Tuning a minibinder against a DUF861 domain-containing protein

A loop tryptophan is the landmark of this site on the target, a DUF861 domain-containing protein from unclassified Microbacteriaceae. The site also takes in a largely hydrophobic sheet face and a strand available for backbone pairing. The 94-residue starting minibinder lays helices across the face and pairs a short strand of its own with the target's.

Target sequence: MNKARVNLYETADSGITDIMEGPWKAIQVVALEPLATTSLTTQGEEHCVFTVEGTATVNEPDGRSWQFSKGDTVSLPLGGTCTITAGPNGFRYLIISMRVD

Starting binder: SNPLIFISKKEKKKIAKEAKKKAKDKVEAVKIAVKLAKKFVKKKIKKKKKVKIRSDKLYIIGFFIIKALNDKDLDEKDLLDDLIEFLKEYEKIQ

Computed backbone of the complex, before any changes:
């Protein structure tokens, strides 16, 4: 079962590339259920994340941990990886994924 | 492995206030915020690695910096609409 839901503005599953010409592979709003965990990786893409609602703990493989709340931004450059664990009230974020050629 | 670059709402508000103080209008404020964000990000990672931040990502960060000032009334749909329009404008000048 999906533990995260993706909310795409008006163009749900058609993807942002149908209406944009830049390096944007995806522009999505993702909602994580309370305490749900997901991973972000940089396979051929980079990410920029903006927190819309809720809270989360973001963990890096080297043990660093960050607490996210509304208005926080994270950039995940090529070669980076992290896990996102939603807080007790869930976590909703905007993510822009950019192609890396 | 390259580290995460975390920018808090508080840090973004500080940069955004400086950018708006120097700028004549919203377009210039975003351009200044992008420049300040580049300096800020380089400062955060200079002790660990030489990490280059691509220009399109810096423009997105600049957008989020300016949005941090007005986050109380920020609706998800409005944020998406504004971001899409911002990226379309960026594409026109590249």
């Amino acid at each position: 079962m999906n533990k995260a839901r993706v909310n795409l503005y008006e163009t749900a599953d058609s993807g942002i590339t149908d209406i944009m010409e830049g390096p944007w592979k995806a522009i999505q709003v993702v909602a994580l259920e309370p305490l749900a965990t997901t991973s972000l990786t940089t396979q051929g893409e980079e990410h920029c994340v903006f927190t819309v609602e809720g809270t989360a703990t973001v963990n890096e493989p080297d043990g660093r941990s960050w607490q996210f709340s509304k208005g926080d931004t994270v950039s995940l450059p090529l070669g980076g990886t992290c896990t996102i664990t939603a807080g007790p009230n869930g976590f909703r974020y905007l993510i822009i994924s950019m192609r890396v050629d | 492995s390259n580290p995460l670059i975390f920018i808090s709402k508080k840090e973004k508000k500080k940069i955004a206030k400086e950018a708006k103080k120097k700028a004549k209008d919203k377009v210039e404020a975003v351009k200044i915020a992008v420049k300040l964000a580049k300096k800020f990000v380089k400062k955060k990672i200079k002790k660990k690695k030489k990490v280059k931040i691509r220009s399109d990502k810096l423009y997105i960060i600049g957008f989020f910096i300016i949005k941090a000032l007005n986050d109380k009334d920020l609706d998800e749909k409005d944020l998406l609409d504004d971001l899409i329009e911002f990226l379309k404008e960026y594409e026109k000048i590249q």

All structures and binding outcomes here are computed, not measured. Each design is compared with the working design, meaning the best so far, and its changes carry forward only if it does better. Changes are always in the binder.

1. F6Y has a negative predicted binding outlook. On the binder's strand, F6 rests against target W66, F68 and D72. Tyrosine keeps those neighbors and adds a hydrogen bond to D72, so the contacts alone don't explain the loss. Possibly the bond fails to repay the cost of stripping water from the hydroxyl.

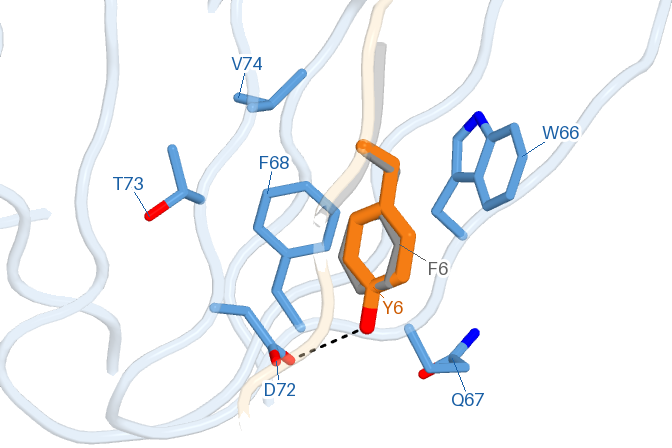
F6Y near target W66, F68 and D72, with the old side chain gray, the new one orange and target residues blue. These views use one predicted model apiece and draw its polar contacts as dashes; some don't hold up in repeat predictions, and the text doesn't count them.

2. The L4F+F64L variant shows reduced predicted binding. In the binder's opening loop, F4 reaches target V58 and C82 but loses leucine's backbone hydrogen bond to E60. On helix 3, F64 spans target C48, F50, L94 and I96, whereas leucine retains only F50. That shrunken footprint is a plausible cause, though this design cannot separate the changes.

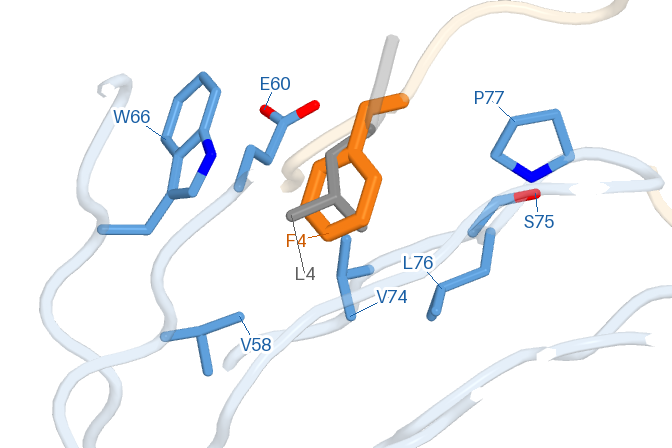
L4F among target V58, E60, V74 and L76.

3. With the working design as the baseline, E76M+K88E leaves predicted affinity about level. Both positions are on binder helix 4. M76 gives up a salt bridge with target R92 and adds contact with V52, while E88 trades contact with target M20 for a salt bridge with R5. The trades may cancel, or each may matter little. Neither is kept.

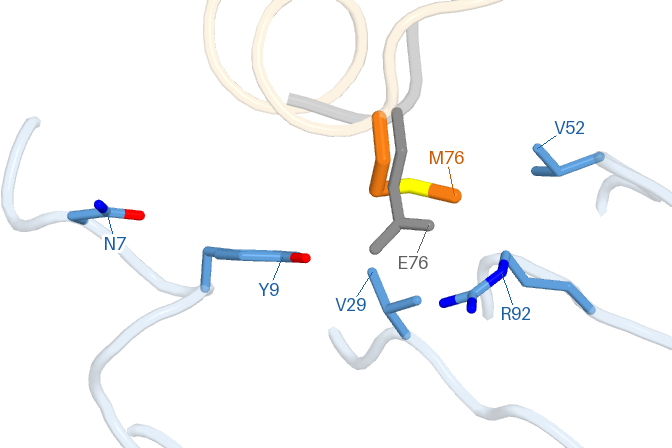
E76M beside target V29, V52 and R92.

4. Consider K57Q. Relative to the working design, predicted affinity is raised. The lysine on binder helix 3 forms a salt bridge with target E46 and a hydrogen bond to S75. Glutamine hydrogen bonds to both and also to the backbone of target H47. An amide can donate and accept hydrogen bonds, which may suit this polar spot better than a charge. K57Q carries forward.

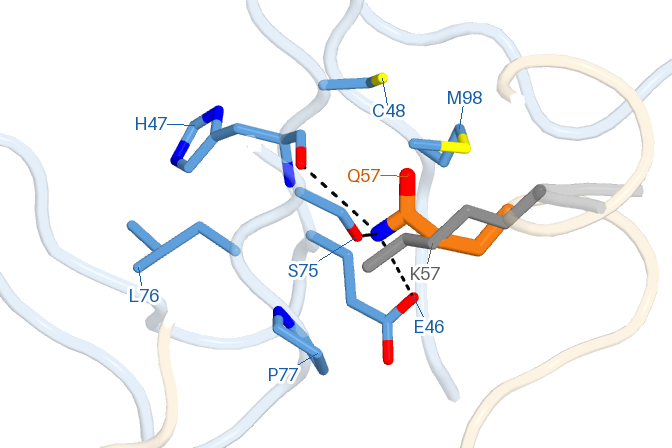
K57Q with target E46, H47 and S75.

5. Think of F64V as a large downgrade to predicted binding. The ring on helix 3 lies across target C48, F50 and L94, and valine reaches only F50. Leaving this hydrophobic patch poorly covered is the likely cost, and valine's branched shape is also less comfortable in a helix.

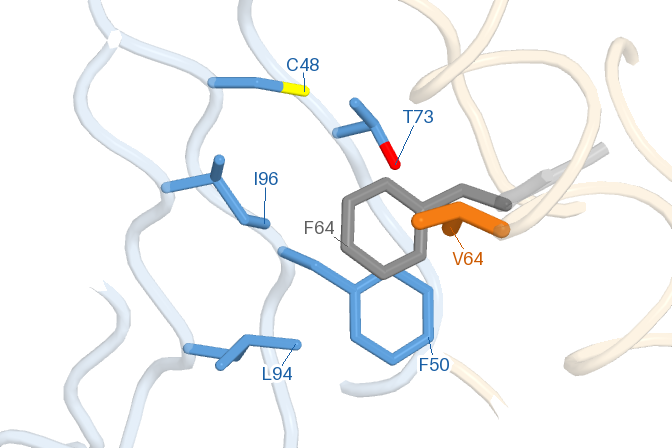
F64V facing target C48, F50 and L94.

6. For I61V, the computed binding outlook is negative. I61, also on binder helix 3, leans against target S75. Valine, a carbon shorter, loses that contact and merely grazes target C48, suggesting that this position needs enough length to reach the target's strand.

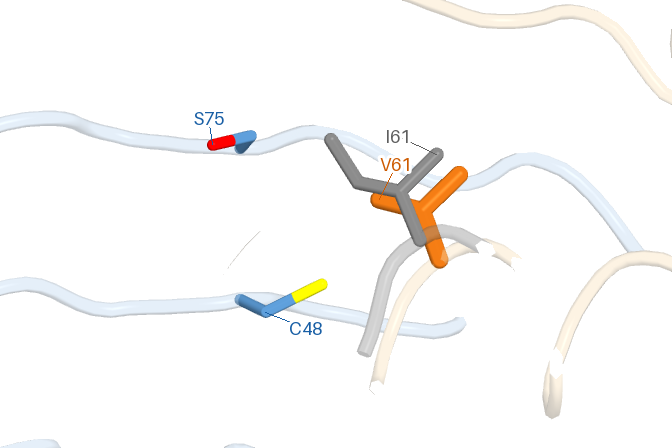
I61V next to target C48 and S75.

7. The L4W variant shows sharply reduced binding in the prediction. In the opening loop, tryptophan gains target V58 and F68, loses C82, and replaces the backbone hydrogen bond to E60 with one from its side chain. Binder I5, R54 and I61 also lose contacts, so the bulky ring may be nudging other parts of the interface out of place.

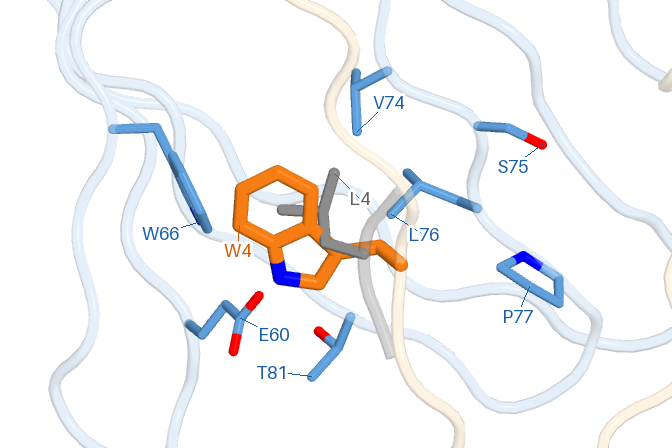
L4W among target E60, W66, V74 and L76.

8. Against the working design, which now carries Q57, F6Y lowers predicted affinity. The strand residue again sits against target W66, F68 and D72, and again adds a hydrogen bond to D72. The same result in a different background strengthens the inference that a hydroxyl is unwelcome here, even with a partner.

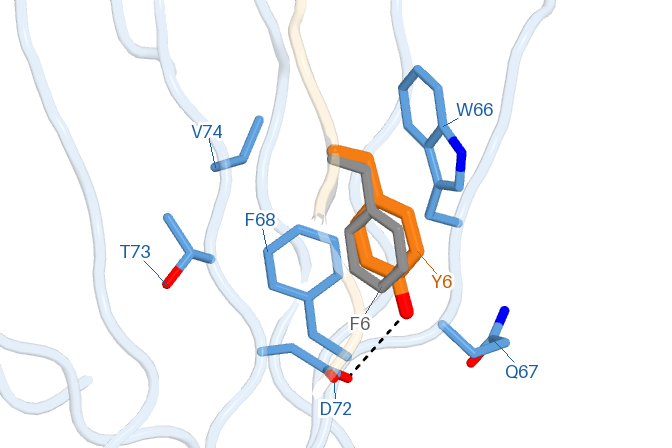
F6Y alongside target W66, F68 and D72.

9. Consider N2A+I61Q. Modelled affinity rises above that of the working design. In the opening loop, N2 only brushes the target, whereas A2 settles against G79 and forms a backbone-to-backbone hydrogen bond with it. On helix 3, Q61 replaces simple contact with target S75 by hydrogen bonds to T73 and S75, whose hydroxyls are natural partners for an amide. Either change could be responsible, and both carry forward.

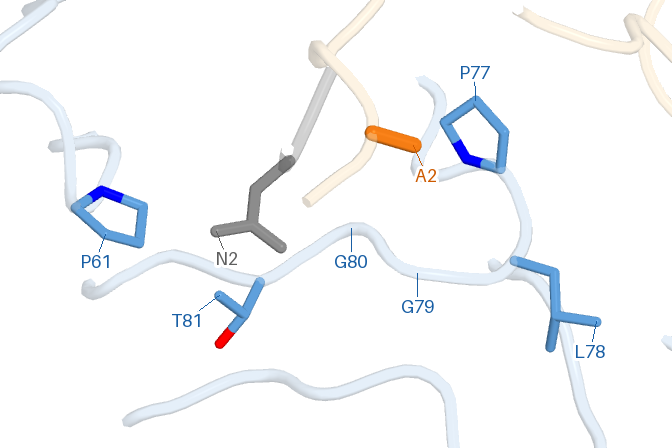
N2A by the target loop containing L78, G79 and G80.

10. Think of L4F as roughly neutral for predicted binding. The ring picks up target V58, W66 and F68 but gives up L76, G80 and the backbone hydrogen bond to E60, and nearby binder A2 lets go of target G79. Gains and losses appear to balance, so L4 stays. This points toward F64L as the trouble in design 2, although the background differs.

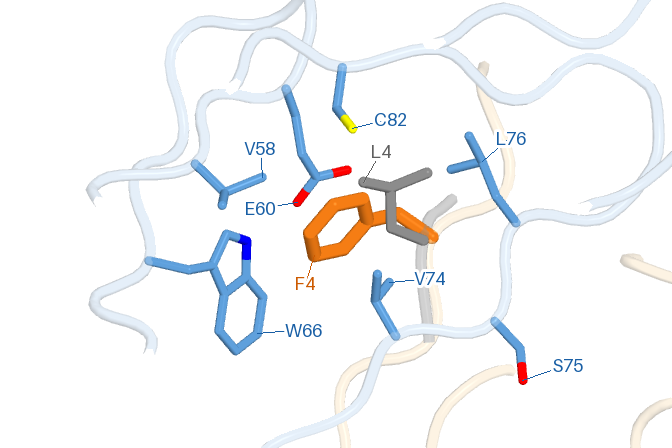
L4F with target V58, E60, W66 and C82.

11. F64V has a strongly negative predicted binding outlook. In the current working design, F64 touches target C48, F50, T73, L94 and I96, while valine holds only F50 and T73. New contacts from binder V51, L79 and L80 evidently don't compensate. As before, the broad hydrophobic surface seems to call for a broad side chain.

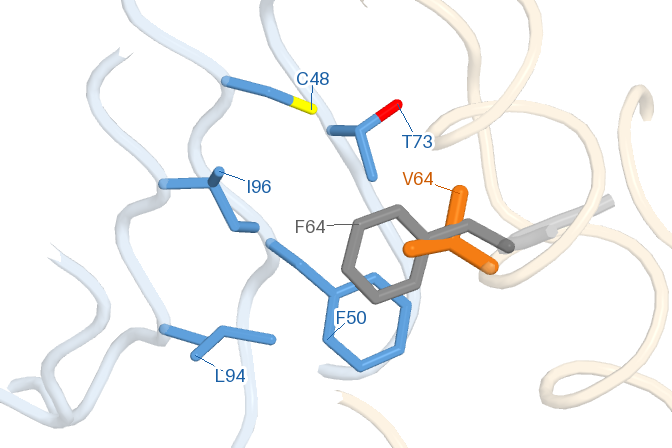
F64V over target C48, F50, T73, L94 and I96.

12. The R54L+Q57K variant shows much weaker predicted binding. R54, in the binder loop before helix 3, lies against target E46 and V100, whereas leucine scarcely reaches E46. K57 stays beside target E46 and M98 but lacks glutamine's hydrogen bonds to E46, S75 and the backbones of H47 and L76. Design 4 suggests that restoring lysine accounts for some of the drop, but each change's share is unknown.

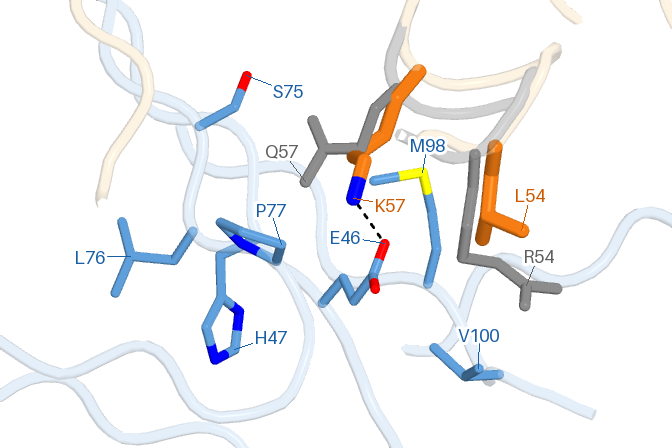
R54L+Q57K around target E46, H47, S75 and V100.

13. Taking the working design as the baseline, I60E lowers expected affinity by a wide margin. From helix 3, I60 nestles among target W24, C48, I96 and M98. Glutamate stays in that pocket and even hydrogen bonds to W24. Burying a negative charge among mostly nonpolar side chains probably costs far more than that bond returns.

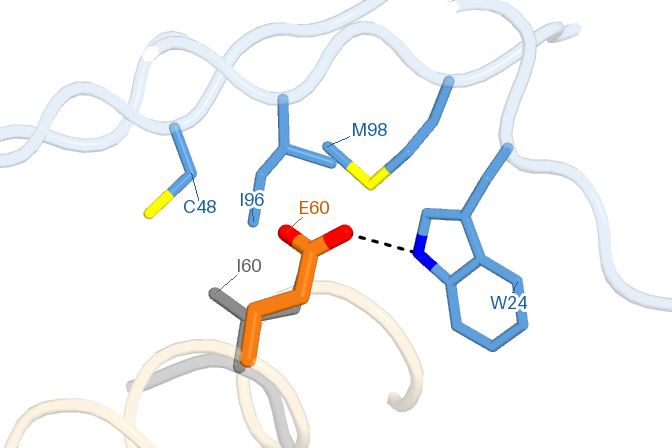
I60E among target W24, C48, I96 and M98.

14. Consider I60F+L79V. Predicted affinity falls far below that of the working design. F60 keeps target W24, I96 and M98 but loses C48, and binder D56 comes away from W24. On helix 4, V79 still touches target F50, as leucine does. The ring may fit its pocket poorly, or the shorter valine may weaken the packing, and this pair cannot tell us which.

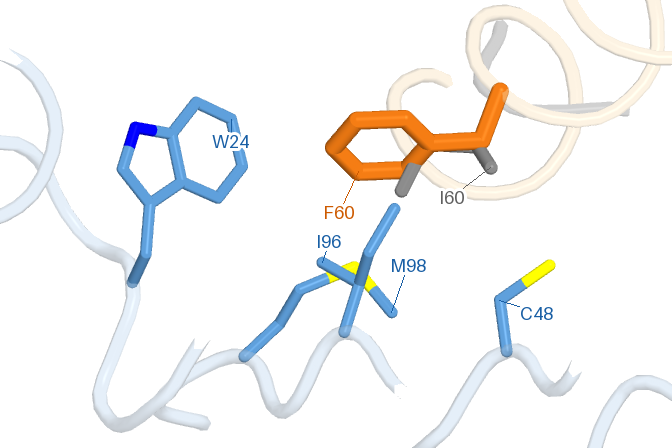
I60F with target W24, C48, I96 and M98.

15. Think of R54Y as a downgrade to modelled binding. Tyrosine in this binder loop touches target E46 and V100 just as arginine does, so the contacts offer little explanation. A positive charge near E46 may be useful, which would also fit the result for the design containing R54L.

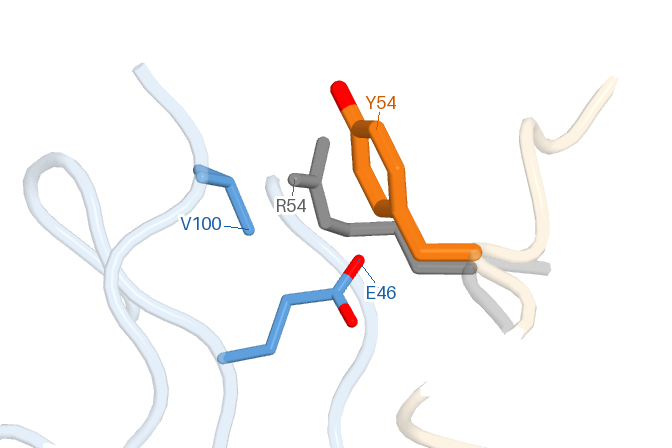
R54Y beside target E46 and V100.

16. For D56P, the predicted binding outlook is positive. Near the start of binder helix 3, proline keeps aspartate's contacts with target P23 and W24 and adds M98. Binder Y59 now meets W24 too, and binder R54 forms a salt bridge with target E46, although binder I5 and E91 lose some contacts. Proline often suits a helix's first turn, and its nonpolar ring probably matches these neighbors better than a carboxylate. D56P carries forward.

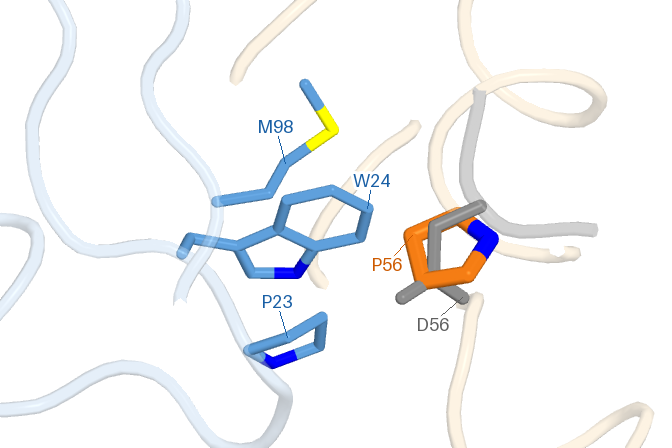
D56P against target P23, W24 and M98.

17. The K9R variant shows essentially unchanged predicted binding. On binder helix 1, either residue touches target G71 and hydrogen bonds to D72 through its own backbone. The charge is conserved and that bond needs no particular side chain, which probably explains the indifference. K9 stays.

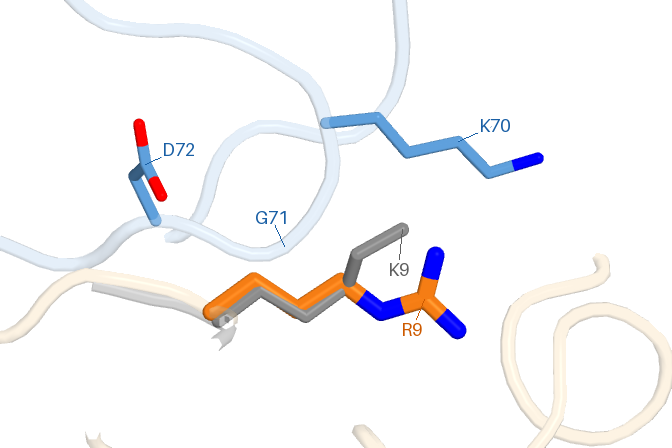
K9R near target K70, G71 and D72.

The best overall is design 16, which carries N2A+D56P+K57Q+I61Q. It is predicted to bind far better than the starting binder, and its interface is modelled with confidence.

Final binder: SAPLIFISKKEKKKIAKEAKKKAKDKVEAVKIAVKLAKKFVKKKIKKKKKVKIRSPQLYIQGFFIIKALNDKDLDEKDLLDDLIEFLKEYEKIQ

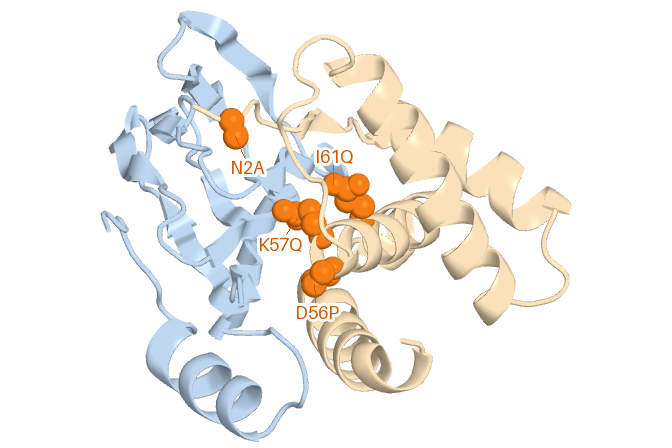
The final complex, with the target pale blue, the binder pale orange and side chains that differ from the start as orange spheres.

So what does this target want? The predictions favor a well-fitted hydrophobic center on binder helix 3. F64 spreads an aromatic ring over target C48, F50, L94 and I96, I60 fills the pocket beside target W24, and P56 offers a nonpolar surface to target P23, W24 and M98. Next to that center, they favor neutral hydrogen bonding, with Q57 engaging target E46, H47 and S75, while arginine is the preferred residue of those tried at binder position 54. Q61 and A2 are supported only as a pair.

The binder's strand pairs with target S75 and T73 through the backbones of I5 and I7. Around that pairing, the predictions favor phenylalanine at position 6 and accept leucine or phenylalanine at 4, and elsewhere they tolerate K9R and the E76M+K88E pair. They argue against smaller side chains at 64, a negative charge at 60, the I60F+L79V pair, valine at 61, lysine at 57, tryptophan at 4 and tyrosine at 6 or 54, even where the new residue brings a hydrogen bond of its own.